The target is ubiquitin-like protein 5: IDLRKEMIEVNCIDRLGKMTKVRCSESDTIGDLKELVADQVGTSAERIILKKWYTVFKDHICLRDYEITHLFEIEIYYK

The starting antibody Fv, numbered sequentially along each chain, is: VH: QVQLVQSGGGLVKPGGSLRLSCAASGFNLEYFPMSWIRQAPGKGLEWVSDINDDGDDIEYADFVKGRLTISRDNVKNSMYLHMNSLRVEDTAVYYCARQSFAGLVWGQGTLVTVSA VL: EIVMTQSPGTLSLSPGETATLSCRASQMDENAKAAWYQQRRGQAPRLLIYGTSNRDTDTPDRFRGSGSGTDFILTISRLEPEDFAVYYCQYRSDGTWTFGQGTKLEIK

In silico complex, binder last:
């Protein structure tokens, strides 16, 4: 049932409401997630800011450490 | 499991000082903003102070007036409230809390009694 | 400054009944969400409802949150003895949050 036990799907939503679904590992860093998002939306990872409400996620921290779980909604902003 | 364990309260005379401690276990404190919230006997919850994850964005309630200072020590996985010039009206249970996306995760509370 | 007003201040009911607790913000904010906390005598508050309507992991399904804008509701169905406690709402918006003054749910 759980072929990749640490794999999750994260829903990244921009200001226009466009959702990008990203399959990643809970052991990935936010920086890793930014690279995956960048590939899908066609930009560079360094232009991307990921946040939730008033928390701006930091690149070096793992998704698991922020308690980001399967189907978590993350907000995308651009520099 | 995620826990916040508090210590450092007690009885102190007006004008005195205390340091409240809040130790995190089951998570790294450095990843989360933190708060102090107090509750006077028989009263509601009152916000005291916030500190962001980096420690460079700190906010205080107006009643603090420079008497209380929030700080964090990420090496010890702990947060502190340094209390000075204490007044009788500061008597309360003081809670530390982690700011999570869902809401607050609370410590067990530490009683501070300021009495002549 | 946003003031959160909870009503009623005290609600007296019997086990098995349904409680309706209200929380109103003094200003409209379409992006605001409510959280609800239960505080039993002698204990720290604990999270029940977040994001206005989502139950925390250990929250029984008889607790339901709803609302938007300025008006938020906590409904507790089939009251059990352990539900008689003080309930606080927390209004959360754009890095700012504030507590209501509490509603005491007491046994009739």
């Amino acid at each position: 049932i759980d072929l990749r036990k640490e794999m999750i799907e994260v829903n990244c939503i921009d200001r226009l409401g466009k959702m990008t679904k990203v399959r990643c590992s809970e052991s990935d860093t936010i920086g890793d997630l930014k690279e995956l998002v960048a590939d899908q939306v066609g930009t560079s990872a360094e232009r991307i800011i990921l946040k939730k409400w008033y928390t701006v996620f930091k690149d070096h921290i793992c998704l698991r450490d922020y308690e980001i779980t399967h189907l978590f909604e993350i907000e995308i902003y651009y520099k | 499991q995620v826990q916040l364990v508090q210590s450092g309260g007690g009885l102190v005379k007006p004008g005195g000082s205390l340091r409240l401690s809040c130790a995190a276990s089951g998570f790294n404190l450095e990843y989360f903003p933190m708060s102090w919230i107090r509750q006077a006997p028989g009263k509601g919850l009152e916000w005291v102070s916030d500190i962001n994850d980096d420690g460079d964005d700190i906010e205080y309630a107006d009643f603090v007036k420079g008497r209380l200072t929030i700080s964090r020590d990420n090496v010890k996985n702990s947060m502190y409230l340094h209390m000075n010039s204490l007044r009788v009206e500061d008597t309360a249970v003081y809670y530390c809390a982690r700011q999570s996306f869902a809401g607050l995760v609370w410590g067990q509370g530490t009683l501070v009694t300021v009495s002549a | 400054e946003i003031v959160m007003t909870q009503s009623p201040g005290t609600l007296s009911l019997s086990p098995g009944e349904t409680a309706t607790l209200s929380c109103r913000a003094s200003q409209m904010d379409e992006n605001a969400k409510a959280a609800w906390y239960q505080q039993r005598r002698g204990q720290a508050p604990r999270l029940l409802i977040y994001g206005t309507s989502n139950r925390d992991t250990d929250t029984p399904d008889r607790f339901r949150g709803s609302g938007s804008g300025t008006d938020f509701i906590l409904t507790i169905s089939r009251l059990e003895p352990e539900d008689f406690a003080v309930y606080y709402c927390q209004y959360r918006s754009d890095g700012t949050w504030t507590f209501g003054q509490g509603t005491k749910l007491e046994i009739k």

Every structure here is predicted, and every outcome is computed from those structures, not measured.

Problem: Heavy Phe101, in CDR-H3, packs against target Lys52, Thr55, Phe57, Tyr66 and Phe72. What happens on mutating phenylalanine 101 to isoleucine?

Solution: Predicted affinity is lower, so the starting design remains the parent, the best design so far. The mutant cannot be placed reliably on the target. A branched aliphatic side chain probably cannot cover this patch as a flat aromatic ring does.

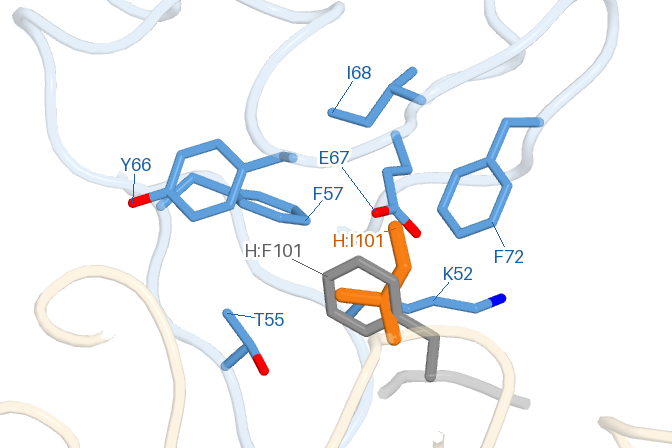
Heavy phenylalanine 101 (gray) to isoleucine (orange), with target residues in blue, including Lys52, Phe57, Tyr66 and Phe72. Dashes in these pictures mark polar contacts in a single prediction; only those that persist from model to model count as bonds in the text.

Problem: Light Gly95, in CDR-L3, only grazes target Tyr54. How does the design respond to changing glycine 95 to alanine?

Solution: It scores level with the parent, which is kept. Alanine also just brushes Tyr54, so the added methyl group seems to find little to do.

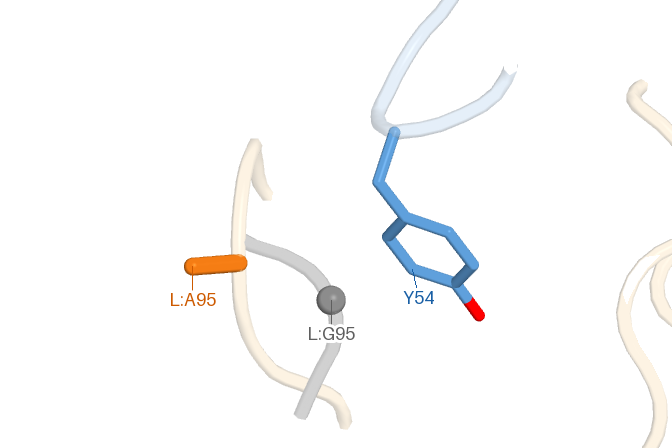
Light glycine 95 to alanine, beside target Tyr54.

Problem: Heavy Phe32, in CDR-H1, rests against target Tyr66 and Glu67. What follows from mutating phenylalanine 32 to leucine?

Solution: The mutation is expected to hurt binding and is dropped. No dependable binding arrangement emerges. Leucine is still hydrophobic, which suggests that the size and flatness of the ring matter here.

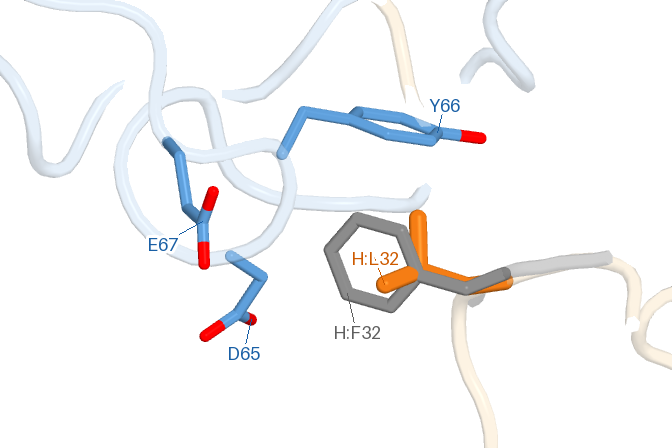
Heavy phenylalanine 32 to leucine, with target Asp65, Tyr66 and Glu67.

Problem: Light Arg92, in CDR-L3, lies against target Tyr54 and hydrogen-bonds to it. What is the effect of changing arginine 92 to alanine?

Solution: Predicted affinity is about the same, and the parent keeps its arginine. Light Ala92 contacts target Trp53 instead, as does light Trp97. The new packing may offset the lost contacts, or those contacts may contribute little.

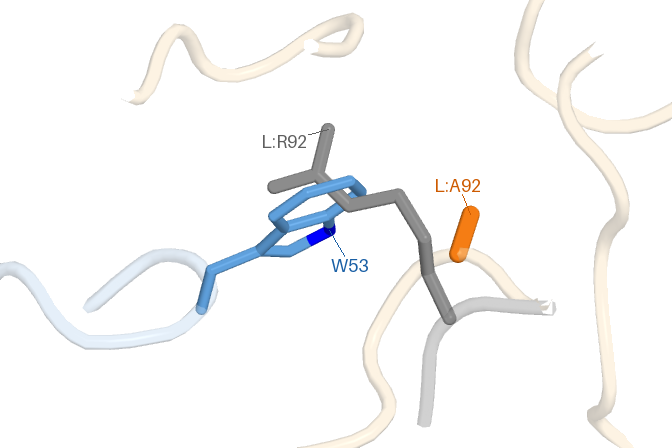
Light arginine 92 to alanine near target Trp53, with the parent overlaid on the mutant's pose.

Problem: Heavy Arg98, in CDR-H3, forms a salt bridge with target Glu67. What does mutating arginine 98 to alanine do?

Solution: The mutant scores below the parent, so arginine stays. Its position on the target is uncertain. Alanine cannot pair with a carboxylate, and the missing salt bridge is the likely cost.

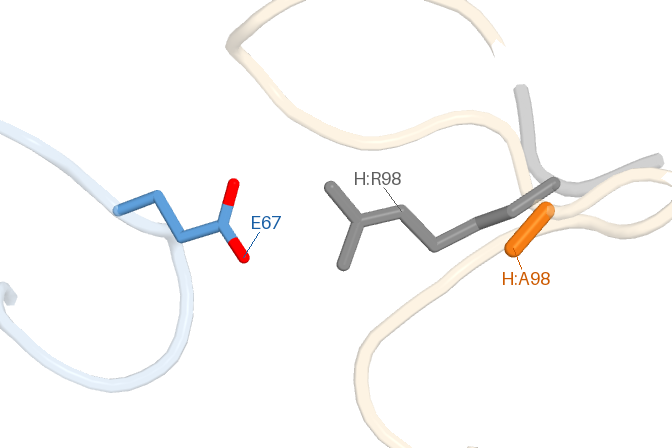
Heavy arginine 98 to alanine near target Glu67, with the mutant overlaid on the parent's pose.

Problem: Heavy Tyr31, in CDR-H1, contacts target Ile61 and Asp65. How does a change of tyrosine 31 to alanine fare?

Solution: The modelled interface improves, and this mutant becomes the parent. Heavy Ala31 keeps both contacts and adds target Tyr66, while heavy Phe101 loses its own contact with Tyr66. A small side chain may let the loop settle closer to the target.

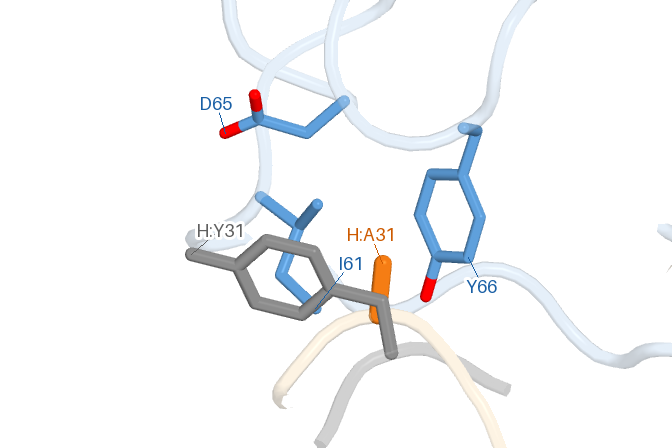
Heavy tyrosine 31 to alanine, with target Ile61, Asp65 and Tyr66.

Problem: Light Asp94, in CDR-L3, makes only glancing contact with target Lys51, Trp53 and Tyr54. What comes of mutating aspartate 94 to serine?

Solution: The mutation is predicted to be neutral and is not kept. Serine merely skims Tyr54. The negative charge apparently matters little at this edge of the interface.

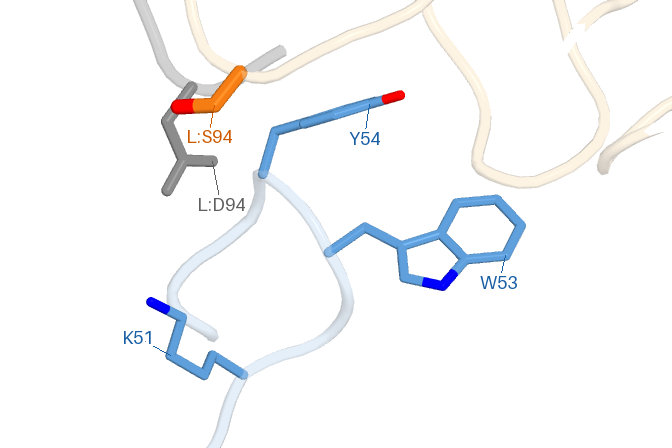
Light aspartate 94 to serine, with target Lys51, Trp53 and Tyr54.

Problem: In the current parent, heavy Phe32 packs only against target Glu67. What happens on changing phenylalanine 32 to tryptophan?

Solution: Predicted affinity is higher, and the mutation is carried forward. Heavy Trp32 lies against both target Tyr66 and Glu67, and heavy Phe101 regains Tyr66. The broader ring probably spans this stretch more fully, which fits the poorer result with leucine.

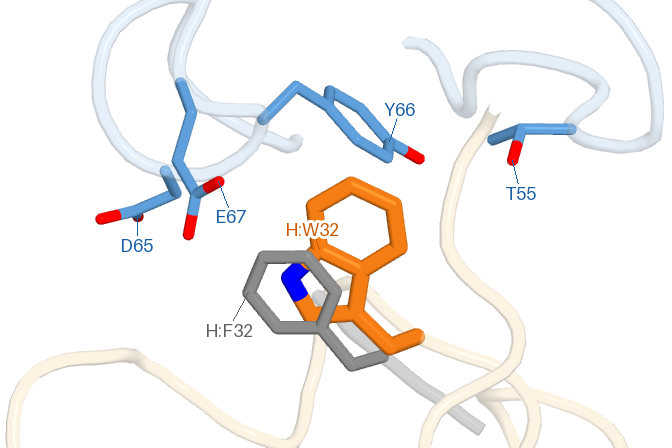
Heavy phenylalanine 32 to tryptophan, with target Thr55, Asp65, Tyr66 and Glu67.

Problem: Light Ala32, in CDR-L1, has no consistent contact with the target. What is the result of mutating alanine 32 to aspartate?

Solution: Predicted binding hardly moves, and the parent stands. Aspartate finds no lasting partner on the target either, so its charge is presumably too remote to matter.

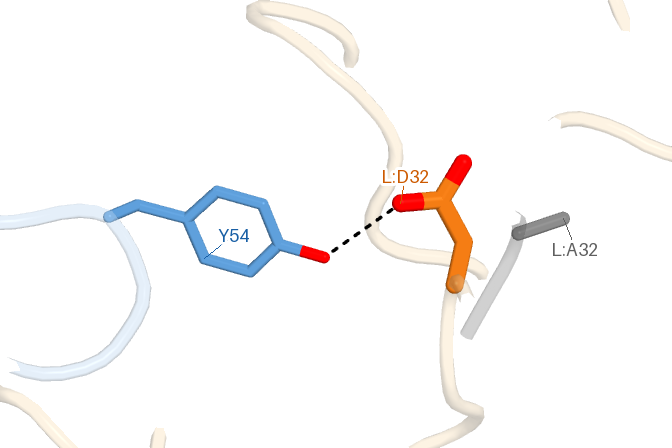
Light alanine 32 to aspartate, with target Tyr54.

Problem: Heavy Phe101 sits among target Lys52, Thr55, Phe57, Tyr66 and Phe72. How does the design respond to mutating phenylalanine 101 to tryptophan?

Solution: The mutant scores above the parent and replaces it. Heavy Trp101 packs against target Lys52, Trp53, Thr55, Phe57 and Phe72, and hydrogen-bonds to the backbone of Tyr66. The antibody shifts, losing the packing of heavy Asp53 against target Lys58 and of light Tyr50 against target Trp53. The indole offers a wider surface and an NH donor, which together seem to outweigh those losses.

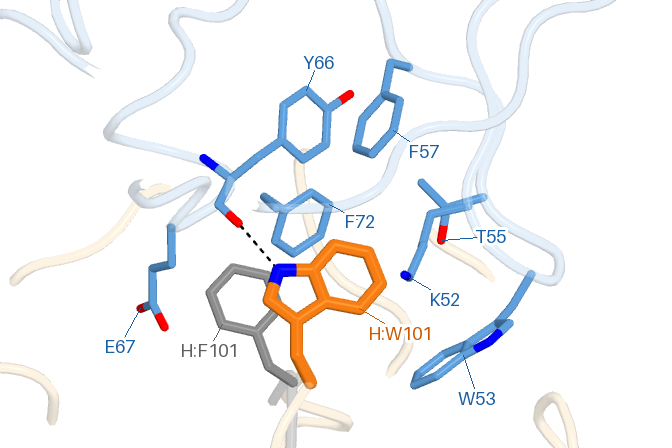
Heavy phenylalanine 101 to tryptophan among target Lys52, Trp53, Phe57, Tyr66 and Phe72, with the parent overlaid on the mutant's pose.

Problem: Heavy Trp32 now hydrogen-bonds to the backbone of target Asp65 while resting on Tyr66 and Glu67. What does changing tryptophan 32 to arginine do?

Solution: The modelled interface deteriorates sharply, and tryptophan is retained. Heavy Arg32 trades those contacts for a hydrogen bond to target Thr55. Target Glu67 gains a hydrogen bond from heavy Ser100 and packing from heavy Trp101. Despite the acidic residues nearby, a flexible positive side chain appears to be a poor substitute for the ring.

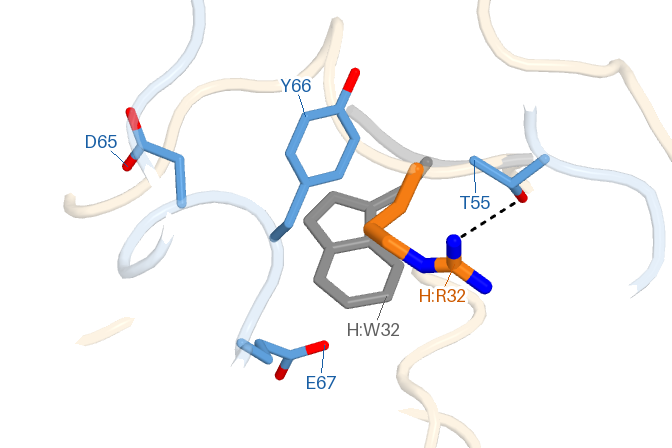
Heavy tryptophan 32 to arginine, with target Thr55, Asp65, Tyr66 and Glu67.

Problem: Light Lys33, in CDR-L1, makes no persistent contact with the target. What follows from mutating lysine 33 to phenylalanine?

Solution: This mutation is expected to help binding, and it joins the parent. Phenylalanine does not consistently touch the target either, so the contacts do not explain the gain. An indirect effect on loop shape is one possibility.

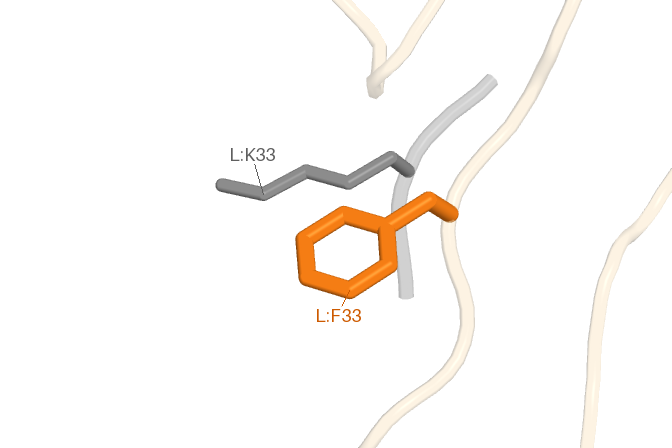
Light lysine 33 to phenylalanine, with no target residue near enough to show.

Problem: Heavy Ser100, in CDR-H3, has no regular partner on the target. How does a change of serine 100 to histidine fare?

Solution: Predicted affinity is much lower, so serine stays. Heavy His100 packs against target Glu67 and hydrogen-bonds to it. New hydrogen bonds also link heavy Asn28 to target Asp65 and the light Asn31 backbone to target Tyr54, and heavy Asp53 packs against target Lys58. However, heavy Trp32 loses Glu67, and heavy Glu30 loses its salt bridge and backbone hydrogen bond to Lys58. The bulkier residue may displace interactions worth more than those it brings.

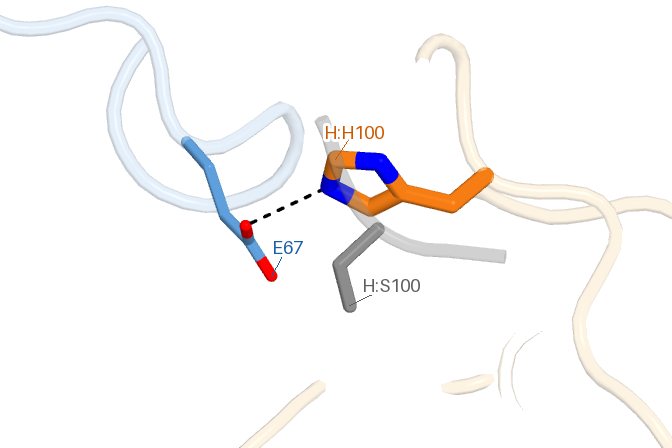
Heavy serine 100 to histidine, beside target Glu67.

Problem: Light Asp56, in CDR-L2, does not engage the target in any sustained way. What is the effect of mutating aspartate 56 to alanine?

Solution: The mutant roughly ties with the parent and is set aside. Alanine is likewise out of contact, so removing the charge probably goes unnoticed at the interface.

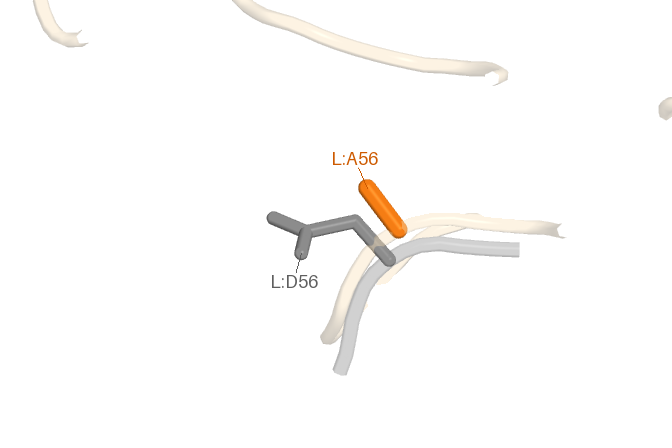
Light aspartate 56 to alanine, with no target residue close enough to draw.

Problem: Light Asp94 now just brushes target Tyr54. What happens on changing aspartate 94 to glutamate?

Solution: Predicted affinity is essentially unchanged, and aspartate remains. The longer side chain does reach Tyr54 and pack against it, but this peripheral contact seems to be worth little.

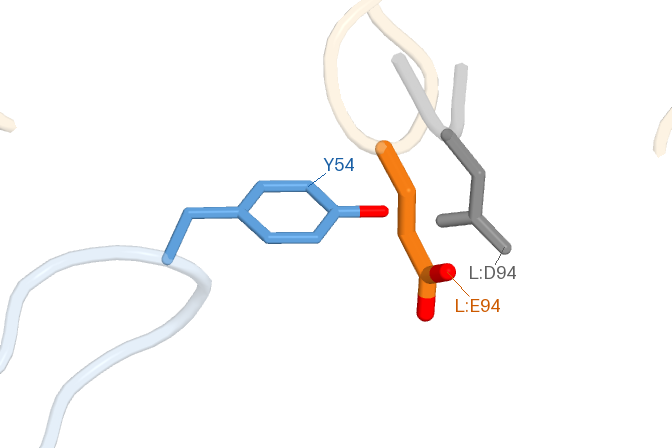
Light aspartate 94 to glutamate, beside target Tyr54.

Problem: Heavy Trp32 still covers target Tyr66 and Glu67 and hydrogen-bonds to the Asp65 backbone. What comes of mutating tryptophan 32 to proline?

Solution: The mutant scores far below the parent and is discarded. The prediction gives no trustworthy placement on the target. Proline has neither an aromatic face nor a hydrogen-bond donor, and its constrained backbone may also distort CDR-H1.

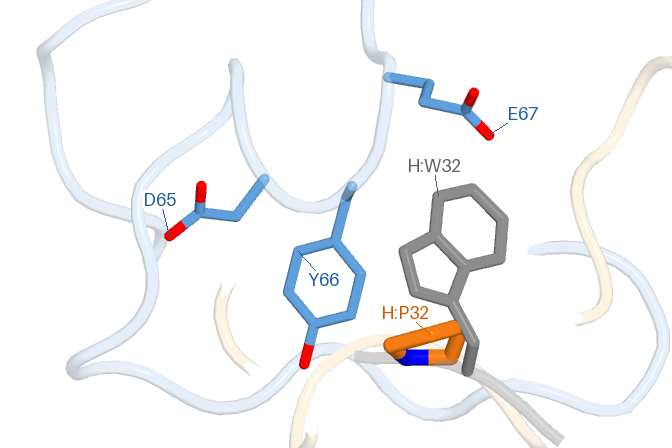
Heavy tryptophan 32 to proline, with target Asp65, Tyr66 and Glu67.

Problem: Heavy Trp101 contacts target Lys52, Trp53, Thr55, Phe57 and Phe72, with a hydrogen bond to the Tyr66 backbone. What does changing tryptophan 101 to tyrosine do?

Solution: It is expected to hurt binding badly, so the parent is kept. Heavy Tyr101 preserves the hydrogen bond and most of the packing but misses target Trp53, and heavy Glu30 loses its salt bridge and backbone hydrogen bond to target Lys58. In exchange, heavy Asn28 hydrogen-bonds to target Asp65, heavy Asp53 packs against Lys58, and light Arg92 meets target Tyr54. A ring with a donor is apparently not enough, and the shape of the indole may set how the whole antibody sits.

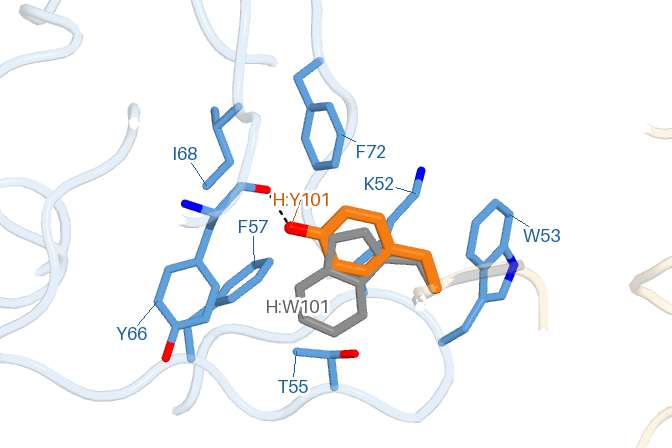
Heavy tryptophan 101 to tyrosine among target Lys52, Trp53, Phe57, Tyr66 and Phe72, with the parent overlaid on the mutant's pose.

Problem: Heavy Ala102, in CDR-H3, lacks any stable contact with the target. What is the result of mutating alanine 102 to asparagine?

Solution: The modelled interface is about as good as before, and the mutation is not adopted. Asparagine also stays unengaged, suggesting room for a somewhat larger polar group but no partner for it.

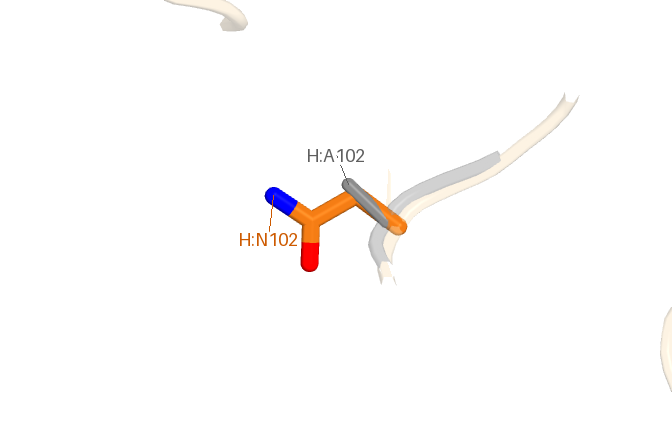
Heavy alanine 102 to asparagine, with no target residue within drawing range.

The best design overall combines heavy tyrosine 31 to alanine, heavy phenylalanine 32 to tryptophan, heavy phenylalanine 101 to tryptophan and light lysine 33 to phenylalanine. It scores far above the starting design, and its interface is predicted with confidence.

Its sequence is: VH: QVQLVQSGGGLVKPGGSLRLSCAASGFNLEAWPMSWIRQAPGKGLEWVSDINDDGDDIEYADFVKGRLTISRDNVKNSMYLHMNSLRVEDTAVYYCARQSWAGLVWGQGTLVTVSA VL: EIVMTQSPGTLSLSPGETATLSCRASQMDENAFAAWYQQRRGQAPRLLIYGTSNRDTDTPDRFRGSGSGTDFILTISRLEPEDFAVYYCQYRSDGTWTFGQGTKLEIK

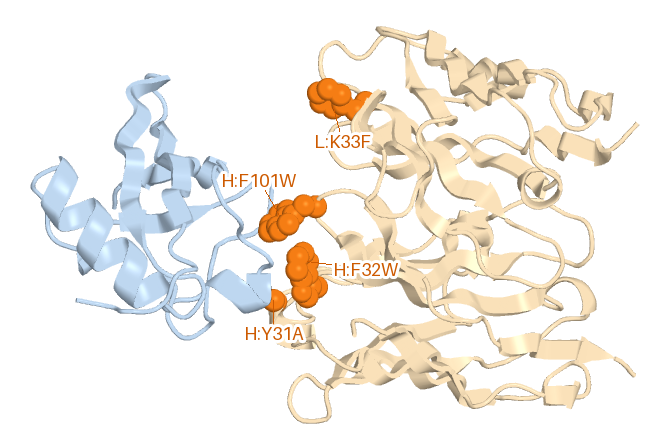
The final complex, with the target in pale blue, the antibody in pale orange and the mutated side chains as orange spheres.

For this target, the predictions favor an interface carried by the heavy chain, with tryptophan at heavy positions 101 and 32. Trp101 covers target Lys52, Trp53, Thr55, Phe57 and Phe72, Trp32 covers target Tyr66 and Glu67, and each hydrogen-bonds to the target backbone. At heavy position 31, small alanine is preferred to tyrosine.

Complementary charges surround this core. Heavy Arg98 pairs with target Glu67 and appears worth preserving. Heavy Glu30, Asp53 and Asp54 form salt bridges with target Lys58, Glu30 also engages target His60 and Ile61, and heavy Asn28 rests on target Asp65, although no mutant tests these positions directly. In the light chain, phenylalanine is favored at position 33 for reasons that are unclear, while the other mutations tried make little difference.

The predictions argue against leucine, arginine or proline at heavy position 32, isoleucine or tyrosine at heavy position 101, and histidine at heavy position 100. They also caution against gaining contacts at the expense of the tryptophan packing or the hold of heavy Glu30 on target Lys58.